# Nanobody against a YCII-related domain protein from Calocera

The surface covered by this binder is a greasy patch with a charged rim. Phenylalanine, leucine and proline side chains form its middle, acidic residues line much of its edge, and a few basic residues sit further out. The target is a YCII-related domain-containing protein from Calocera, and the sequence below may be only one domain of it. The binder is a nanobody, a single antibody domain that usually grips through three loops, CDR1 to CDR3.

Both the structures and the effects on binding described here were computed by a structure prediction model; none were measured.

Target sequence: MSSSALPSRTFLIYAPDLPDAAPRRAKVRPAHLAGNTERMDSGIFMLGGALLDEEGKMVGSSIVMRAESIDEVKAYVAQDVYFTDGVWDPEKLIITEFKAAPRAPPS

Starting binder sequence: DVQLQASGGGSVQAGGSLRLSCVASQNISISVPMGWYRQVPGSQRERVALIAKRAIYYAGSVEGRFTISRDNAKNSIYLQMNNLKPEDSAVYYCRAFLRGQYWGQGTQVTVSS

Backbone model:
């Protein structure tokens, strides 16, 4: 039973794909999803999904992730199969701290 | 910190070949993407080639003429450049994507017509 609180800081990851990445993304996507199951289940990933072009084709990823520091987020990115196997364009990755606008939760 | 040393540049006539080498000062895991970039004075560096664990990417302007390769036992990546054109003249740099940005020193390639 985990008793630890989730980290209070959140970070946006914007990760466009390399131009020729679509076949590679499709091939390694099961491993990418499997590698992130705990982060999705625990709430470390507050939001995650594919970015789509006008035709609905996957062309990147975006993740809102809880972490204690930006270095922790960079460490996660460095080991994701999308980074190591050349799906995400490492040159175009943006990681920045995120602060959600206050709002009432949906009912 | 990791240091990167690029070498193998020189002068060659159009149609010629050169092979560039980039040696890292310490081991870099095969899971770390690495690449070759080039820059002419007054312009931003442009990506020429990228090698990842299971993928290689080339800029359209060099595809079919340039080949990137990696030898992890030697902590090195290479760029074989064939059928060189005057527009390939630039300072060439290698880069590793190690949670930060690491650039090597450049090596000059000059292609005369």
């Amino acid at each position: 039973m985990s008793s630890s609180a989730l980290p209070s800081r959140t970070f946006l990851i914007y990760a466009p794909d390399l131009p020729d990445a679509a076949p590679r993304r499709a091939k390694v996507r099961p491993a990418h999803l499997a590698g992130n199951t705990e982060r999705m289940d625990s709430g470390i990933f507050m939001l995650g999904g594919a970015l789509l072009d006008e035709e609905g084709k996957m062309v990147g990823s975006s993740i809102v992730m809880r972490a204690e520091s930006i270095d922790e987020v960079k460490a996660y990115v460095a080991q994701d199969v999308y980074f190591t196997d050349g799906v995400w364009d490492p040159e175009k990755l943006i990681i920045t701290e995120f602060k959600a606008a206050p709002r009432a939760p949906p009912s | 910190d990791v240091q990167l040393q690029a070498s193998g540049g020189g002068s060659v006539q159009a149609g010629g070949s050169l092979r560039l080498s980039c040696v890292a000062s310490q081991n870099i895991s095969i899971s770390v993407p690495m690449g070759w970039y080039r820059q002419v004075p007054g312009s931003q560096r442009e990506r020429v080639a990228l090698i990842a664990k299971r993928a290689i990417y080339y800029a359209g302007s060099v595809e079919g003429r340039f080949t990137i390769s990696r030898d992890n036992a030697k902590n090195s990546i290479y760029l074989q450049m064939n059928n060189l054109k005057p527009e390939d003249s630039a300072v060439y740099y290698c880069r590793a994507f190690l949670r930060g940005q690491y650039w090597g020193q450049g090596t000059q390639v000059t292609v005369s017509s």

Residues are numbered sequentially along each chain, not by an antibody scheme. In the starting model, binder P33 (CDR1) lay on target F83, and binder L50 (CDR2) on target L18 and P90. Binder F97 (CDR3) covered target P90 and E91. Around them, binder R54 (CDR2) formed a salt bridge with target D85, and framework R47 formed salt bridges with target D89 and E91. Each design below was compared with the parent sequence, meaning the best one so far.

## 1. S31G and R54F

S31G in CDR1 and R54F in CDR2, and their predicted consequence for complex formation with the target: a large loss. Binder S31 had rested on target T84, and G31 made only slight contact there. Binder R54 had paired with target D85; F54 still lay against D85 but could not form a salt bridge. The whole binder also shifted in the model, which blurs the comparison. Losing a positive charge beside an acidic residue is a likely contributor. The starting sequence remained the parent.

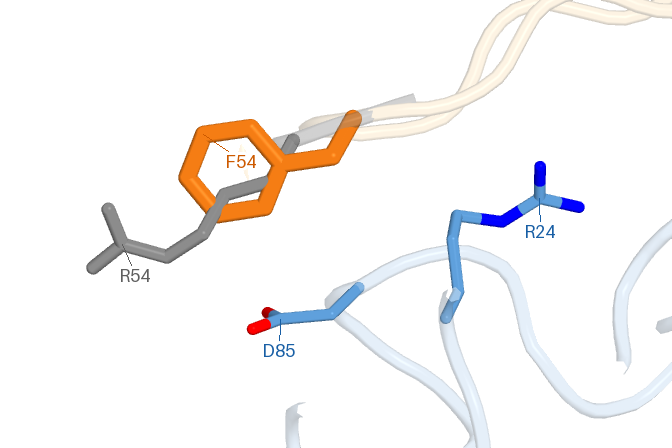
Close-up of R54F near target R24 and D85, with the old side chain in gray, the new one in orange and the target's residues in blue. These views use one predicted model apiece and draw its polar contacts as dashes; the text counts only contacts that most of the models share.

## 2. P33A

The variant of this binder carrying P33A, a single mutation in CDR1, was predicted to bind the target more tightly than the parent sequence. Binder P33 had touched target F83; the smaller A33 touched both F83 and P90. Nearby, binder K53 now lay on target T84, and R54 gained hydrogen bonds to T84, one of them between backbones. Two contacts disappeared, S31 with T84 and A55 with R24. Perhaps the smaller side chain let the neighboring loops settle closer. A33 was carried forward.

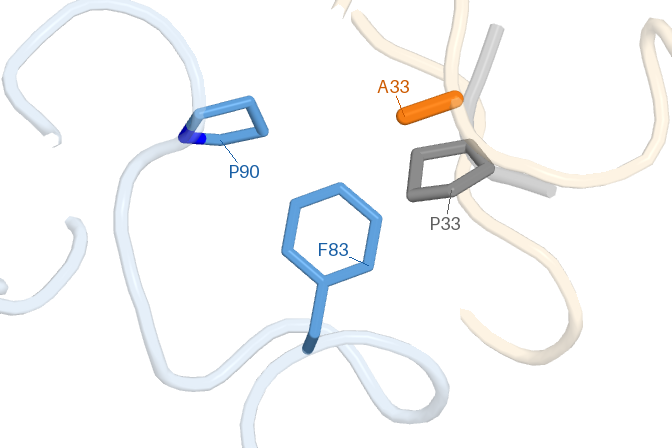
Close-up of P33A beside target F83 and P90.

## 3. K53P and A55L

Together, K53P and A55L, both in CDR2, yielded a binder that was predicted to grip the target far less firmly than the parent sequence. Binder K53 had shared a backbone-to-backbone hydrogen bond with target T84; P53 lost it, though it still lay against T84. Binder A55 had sat on target D85, whereas L55 reached R24 and G86 instead. Binder Y57 also lost its contact with target P19. A bulkier, greasy side chain among charged residues may have been a poor match, but the pair was not separated. Neither mutation was kept.

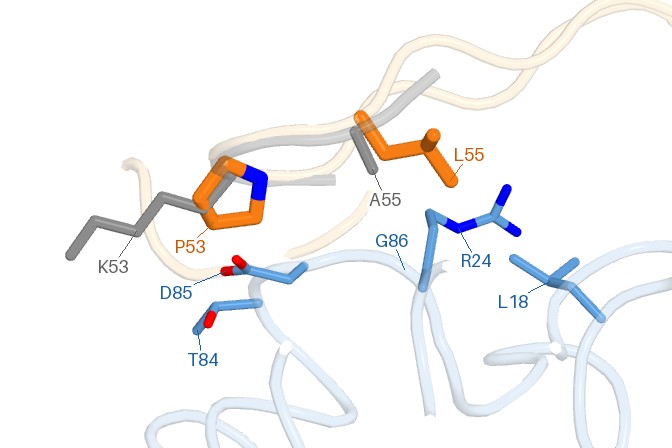
Close-up of K53P and A55L near target L18, R24, T84, D85 and G86.

## 4. A33D and F97S

With A33D in CDR1 and F97S in CDR3, the binder was expected to bind much less tightly. Binder A33 had touched target F83 and P90, and F97 had covered P90 and E91. For the double mutant the model settled on no reliable placement, so its new contacts cannot be read. The combination put a negative charge near acidic E91 and removed an aromatic ring from P90, and either change could plausibly hurt. The parent sequence stayed the same.

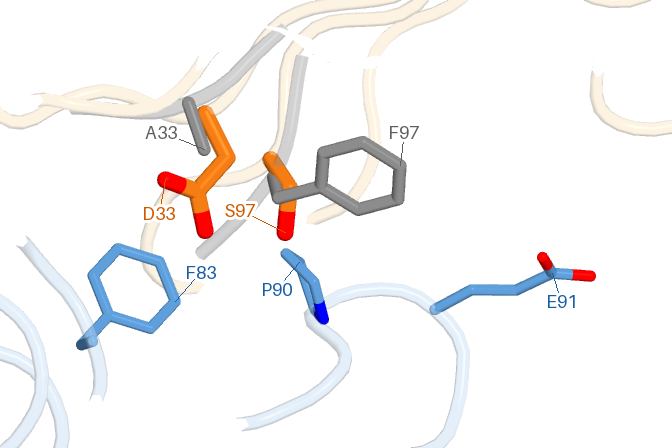
Close-up of A33D and F97S, laid onto the earlier design's pose, near target F83, P90 and E91.

## 5. K53P and Y57Q

When the binder took on K53P and Y57Q, both in CDR2, its engagement with the target was predicted to be enhanced. The contacts do not explain why. P53 kept its place against target T84 but gave up the backbone hydrogen bond. Binder Y57 had touched target L18, P19 and D20, while Q57 made only light contact with L18 and P19. The one gain was elsewhere, where binder L98 in CDR3 now met target K74. K53P had also been part of design 3, so its effect seems to depend on its company, and A55L becomes the likelier culprit there. P53 and Q57 were carried forward.

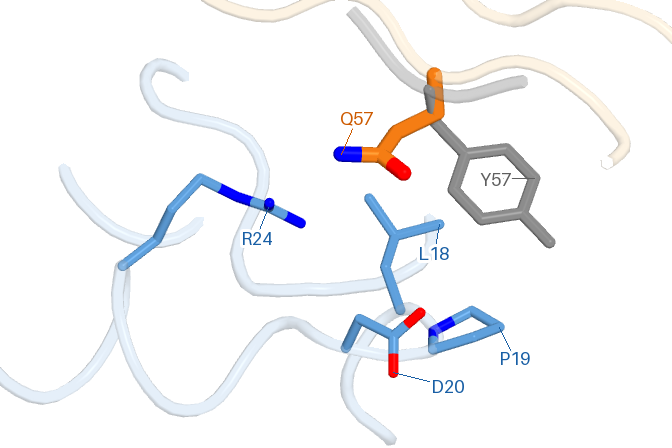
Close-up of Y57Q near target L18, P19, D20 and R24.

## 6. M34G

Once M34G, a single CDR1 mutation, was adopted, the binder was predicted to bind the target more loosely. Neither M34 nor G34 had a steady contact with the target, so the effect must have been indirect. The visible change was that binder L50 lost its hold on target L18. Glycine has no side chain and is flexible, so the mutation may have weakened the support beneath the binding loops. M34 stayed.

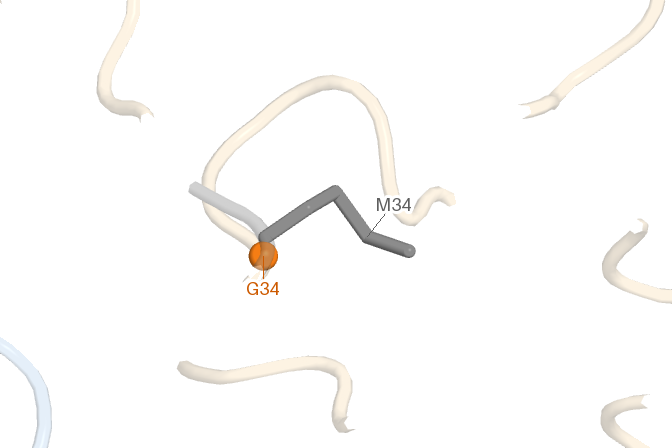
Close-up of M34G, with no target residue close enough to be drawn.

## 7. A52Y and P53H

A52Y and P53H, neighbors in CDR2, and their predicted consequence for complex formation: a large loss. Binder A52 had only grazed target F83 and T84. Y52 made more contacts of its own, with L18, G86 and P90, and H53 stayed on T84 as P53 had. The cost appeared around them: binder L50 let go of target L18, and L98 let go of K74 and A78. The large tyrosine probably crowded its neighbors out of place. The parent sequence was unchanged.

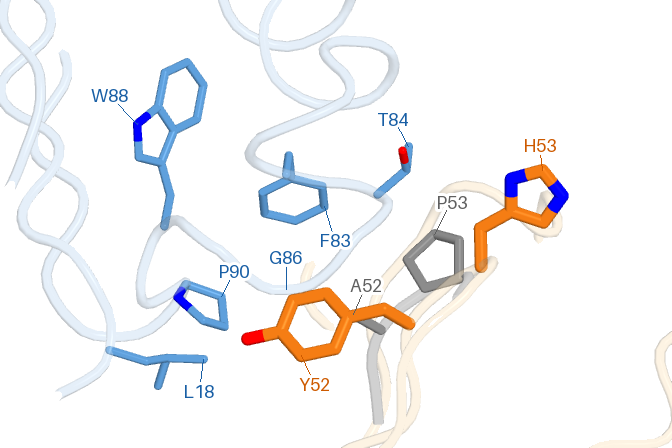
Close-up of A52Y and P53H near target L18, F83, T84, G86, W88 and P90.

## 8. I28T and A52L

The variant with I28T in CDR1 and A52L in CDR2 was predicted to bind the target more tightly than the parent sequence. Position 28 had no steady contact with the target before or after. At position 52, alanine's light touch on target F83 and T84 gave way to leucine packed against F83 and P90. A mid-sized greasy side chain suits that greasy surface, which makes A52L the likelier source of the gain, although I28T was never tested alone. T28 and L52 were both carried forward.

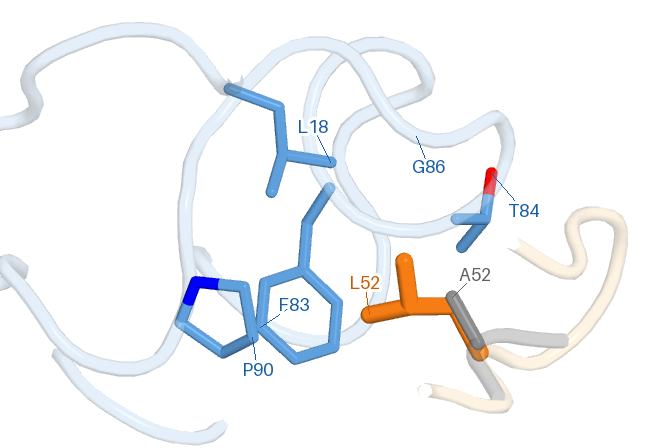
Close-up of A52L near target L18, F83, T84, G86 and P90.

## 9. Q57E and L98Y

Q57E in CDR2 and L98Y in CDR3 yielded a binder that, compared with the parent sequence, was predicted to grip the target less firmly. Binder Q57 had rested on target L18, and E57 only brushed L18 and P19. Binder L98 had been nestled among target K74, V77, A78 and F83; Y98 kept K74 alone. Tyrosine is larger and more polar than leucine, which may suit this greasy pocket less well. The two effects cannot be separated, and neither mutation was kept.

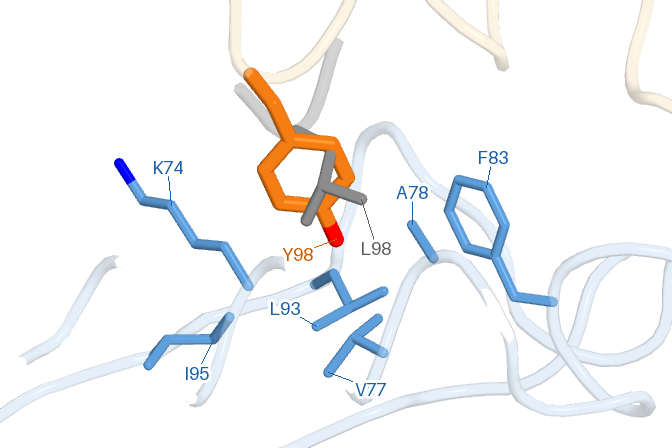
Close-up of L98Y near target K74, V77, A78, F83, L93 and I95.

## 10. P53L and R54W

With P53L and R54W, side by side in CDR2, the binder was expected to bind far less tightly. Binder P53 had lain on target F83 and T84. Binder R54 had done more, with hydrogen bonds to T84 and a salt bridge with D85. The model found no dependable pose for the variant, so no replacement contacts can be described. Tryptophan cannot supply the positive charge that D85 had been paired with, a probable part of the loss. The parent sequence stood.

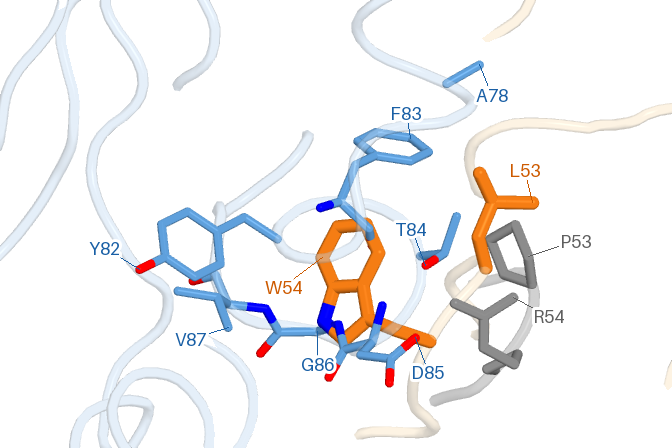
Close-up of P53L and R54W, laid onto the earlier design's pose, near target A78, Y82, F83, T84, D85, G86 and V87.

## 11. R54S and L98Y

When the binder took on R54S in CDR2 and L98Y in CDR3, its engagement with the target was predicted to be severely impaired. S54 kept the backbone hydrogen bond with target T84 and still touched D85, but the salt bridge was gone. Y98 had no steady contact, where L98 had covered K74, V77, A78 and F83. The loss of charge at one position and of greasy contact at the other may both have counted. Neither mutation was carried forward.

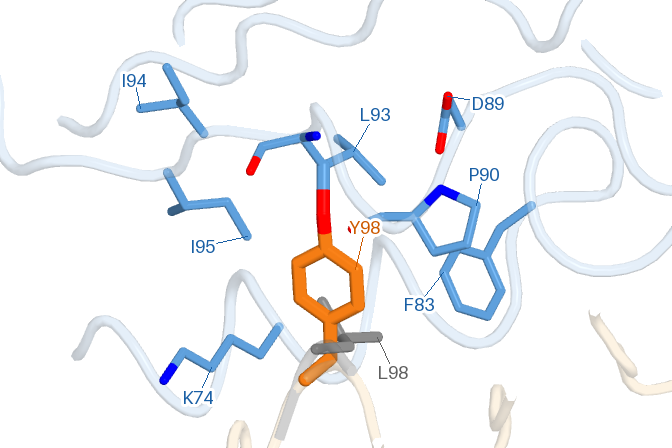
Close-up of L98Y near target K74, F83, D89, P90, L93, I94 and I95.

## 12. L50T and L52Y

Once L50T and L52Y, both in CDR2, were adopted, the binder was predicted to bind the target much more loosely. Binder L50 had packed against target L18 and P90, and T50 held neither. Binder L52 had covered F83 and P90; Y52 kept P90, picked up G86 and lost F83. Binder A33 also left P90, and L98 left K74, while R47 gained packing against E91. Swapping two leucines for more polar residues probably weakened the greasy center. The parent sequence was unchanged.

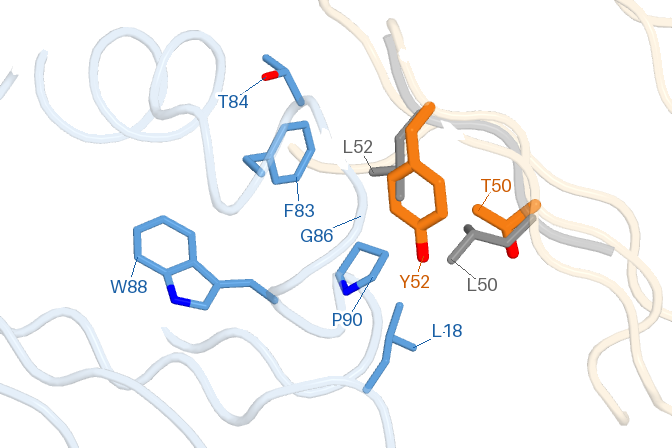
Close-up of L50T and L52Y near target L18, F83, T84, G86, W88 and P90.

## 13. A33W

A33W, a single CDR1 mutation, and its predicted consequence for complex formation: a large loss. W33 kept alanine's contacts with target F83 and P90 and added E91. Even so, binder L50 lost target L18, and F97 lost both P90 and E91. The likely reason is size, with the bulky ring taking space that L50 and F97 had used. A33 stayed.

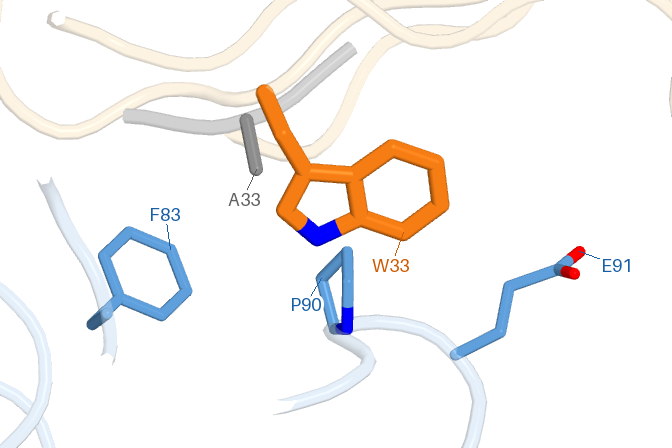
Close-up of A33W near target F83, P90 and E91.

## 14. R54G

The R54G variant, a single CDR2 mutation, was predicted to bind the target less tightly than the parent sequence. G54 kept the backbone hydrogen bond with target T84. The other hydrogen bond to T84, the packing on T84 and D85, and the salt bridge with D85 all went. Because nothing else was mutated, the result points to the arginine side chain itself, probably for its charge opposite D85. R54 stayed.

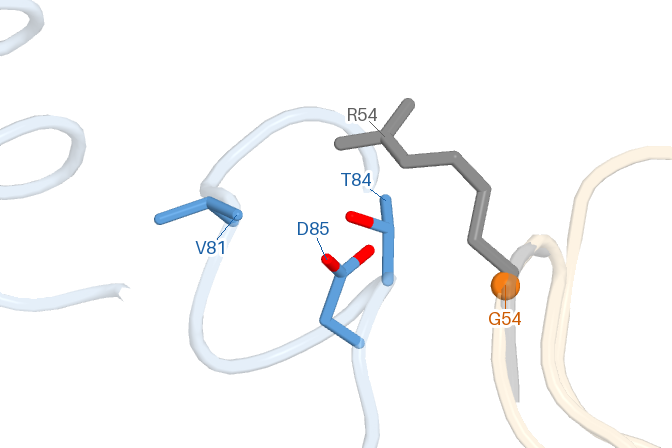
Close-up of R54G near target V81, T84 and D85.

## 15. V32T and L52A

V32T in CDR1 and L52A in CDR2 yielded a binder that was predicted to grip the target less firmly than the parent sequence. Binder V32 had packed on target F83, and T32 made only passing contact with A78 and F83. L52A undid an earlier mutation, and the firm contacts with F83 and P90 shrank to a light touch on F83 and T84. Both changes took greasy surface away from F83, a plausible cause, though their shares are unknown. V32 and L52 stayed.

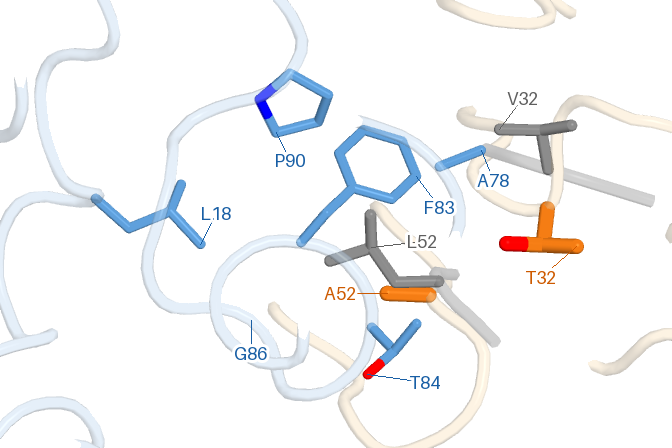
Close-up of V32T and L52A near target L18, A78, F83, T84, G86 and P90.

## 16. Q57E and Q101S

With Q57E in CDR2 and Q101S in CDR3, the binder was expected to bind far less tightly. On contacts alone this is surprising: E57 left target L18 but formed a salt bridge with K74, and position 101 had no steady contact before or after. The contacts therefore do not explain the loss, and it cannot be assigned to either mutation. Q57 and Q101 stayed.

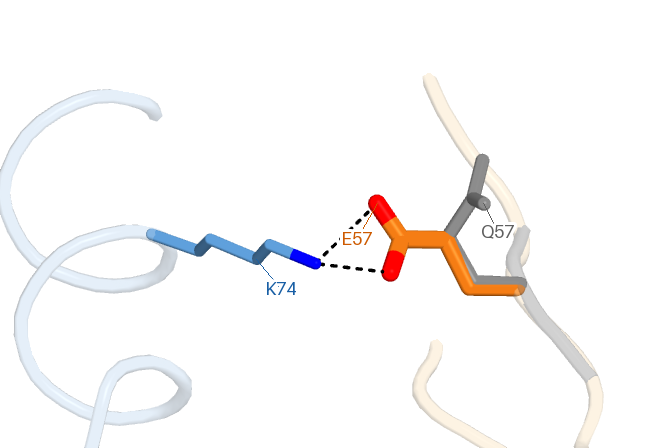
Close-up of Q57E near target K74, with the old binder laid onto the new pose.

## 17. L50V and F97V

When the binder took on L50V in CDR2 and F97V in CDR3, its engagement with the target was predicted to be badly impaired. V50 lost target L18 and only skimmed P90. V97 kept P90 but lost E91. Binder A33 also left P90, L98 left K74, and R47 packed on E91 without its former salt bridge there. Valine is greasy but smaller than either original residue, so it probably filled the space less well. Neither mutation was kept.

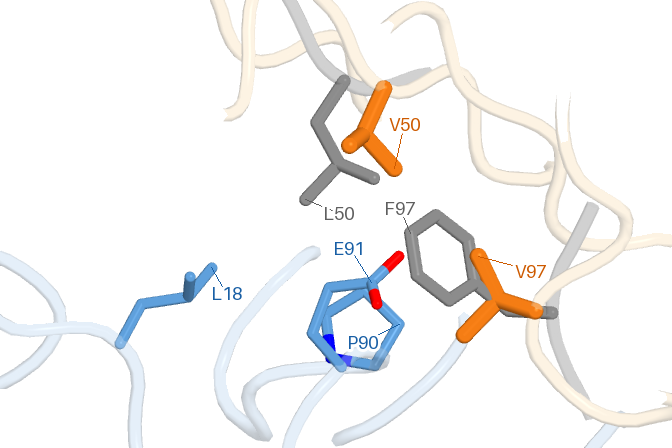
Close-up of L50V and F97V near target L18, P90 and E91.

## 18. L52K and P53G

Once L52K and P53G, adjacent in CDR2, were adopted, the binder was predicted to bind the target much more loosely. Binder L52 had packed on target F83 and P90, and P53 on F83 and T84. The model gave no trustworthy pose for the variant, so its contacts remain unknown. A charged lysine in place of leucine is a likely mismatch for the greasy surface at F83 and P90. The parent sequence stood.

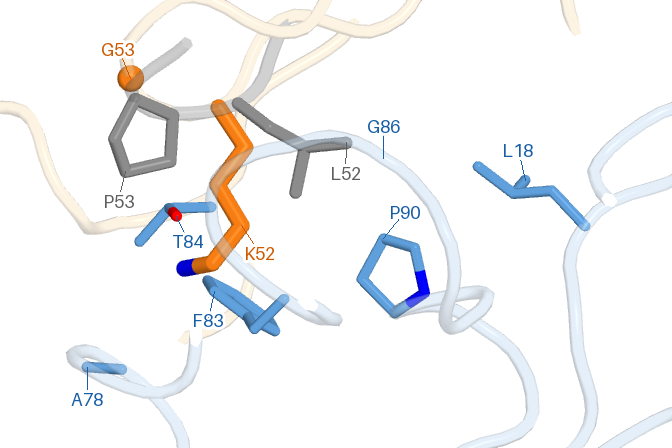
Close-up of L52K and P53G, laid onto the earlier design's pose, near target L18, A78, F83, T84, G86 and P90.

## The final design

The best design overall was the one reached with I28T and A52L. It carried five mutations relative to the start: I28T, P33A, A52L, K53P and Y57Q. It was predicted to bind far better than the starting binder, with a confidently modelled interface.

Final binder sequence: DVQLQASGGGSVQAGGSLRLSCVASQNTSISVAMGWYRQVPGSQRERVALILPRAIQYAGSVEGRFTISRDNAKNSIYLQMNNLKPEDSAVYYCRAFLRGQYWGQGTQVTVSS

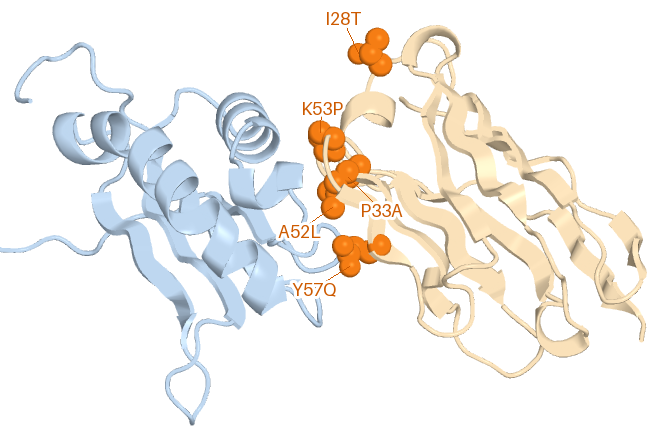
The whole final complex, with the target in pale blue, the binder in pale orange and the side chains that differ from the start as orange spheres.

## What this target wants from a binder

The predictions favor a greasy center on the binder, set against target L18, F83 and P90. Leucine did best at positions 50 and 52. Threonine or valine at 50, and alanine, tyrosine or lysine at 52, all came with losses, though always alongside a second mutation. An aromatic ring at 97 and leucine at 98 also look worth keeping, with the same caveat.

Position 33 wants a small side chain. Alanine improved on proline, and tryptophan alone was far worse even though it added a contact. Aspartate also failed there, but together with F97S.

Position 54 wants arginine, facing target T84 and D85. Glycine alone weakened predicted binding, and phenylalanine, tryptophan and serine each failed in pairs. A backbone hydrogen bond to T84 was not enough by itself.

Some positions are less settled. Proline at 53 and glutamine at 57 arrived together in a better design, while glutamate at 57 sat in two worse ones despite once pairing with target K74. M34 is worth keeping although it does not touch the target. Binder Y37, R47 and R95 are modelled in polar or charged contacts with the acidic rim at D89 and E91, but none of them was mutated.

What to avoid, on these predictions, is bulk at position 33, polar or charged replacements for the central leucines, and loss of the positive charge opposite D85. A new contact is not a gain if its neighbors lose theirs.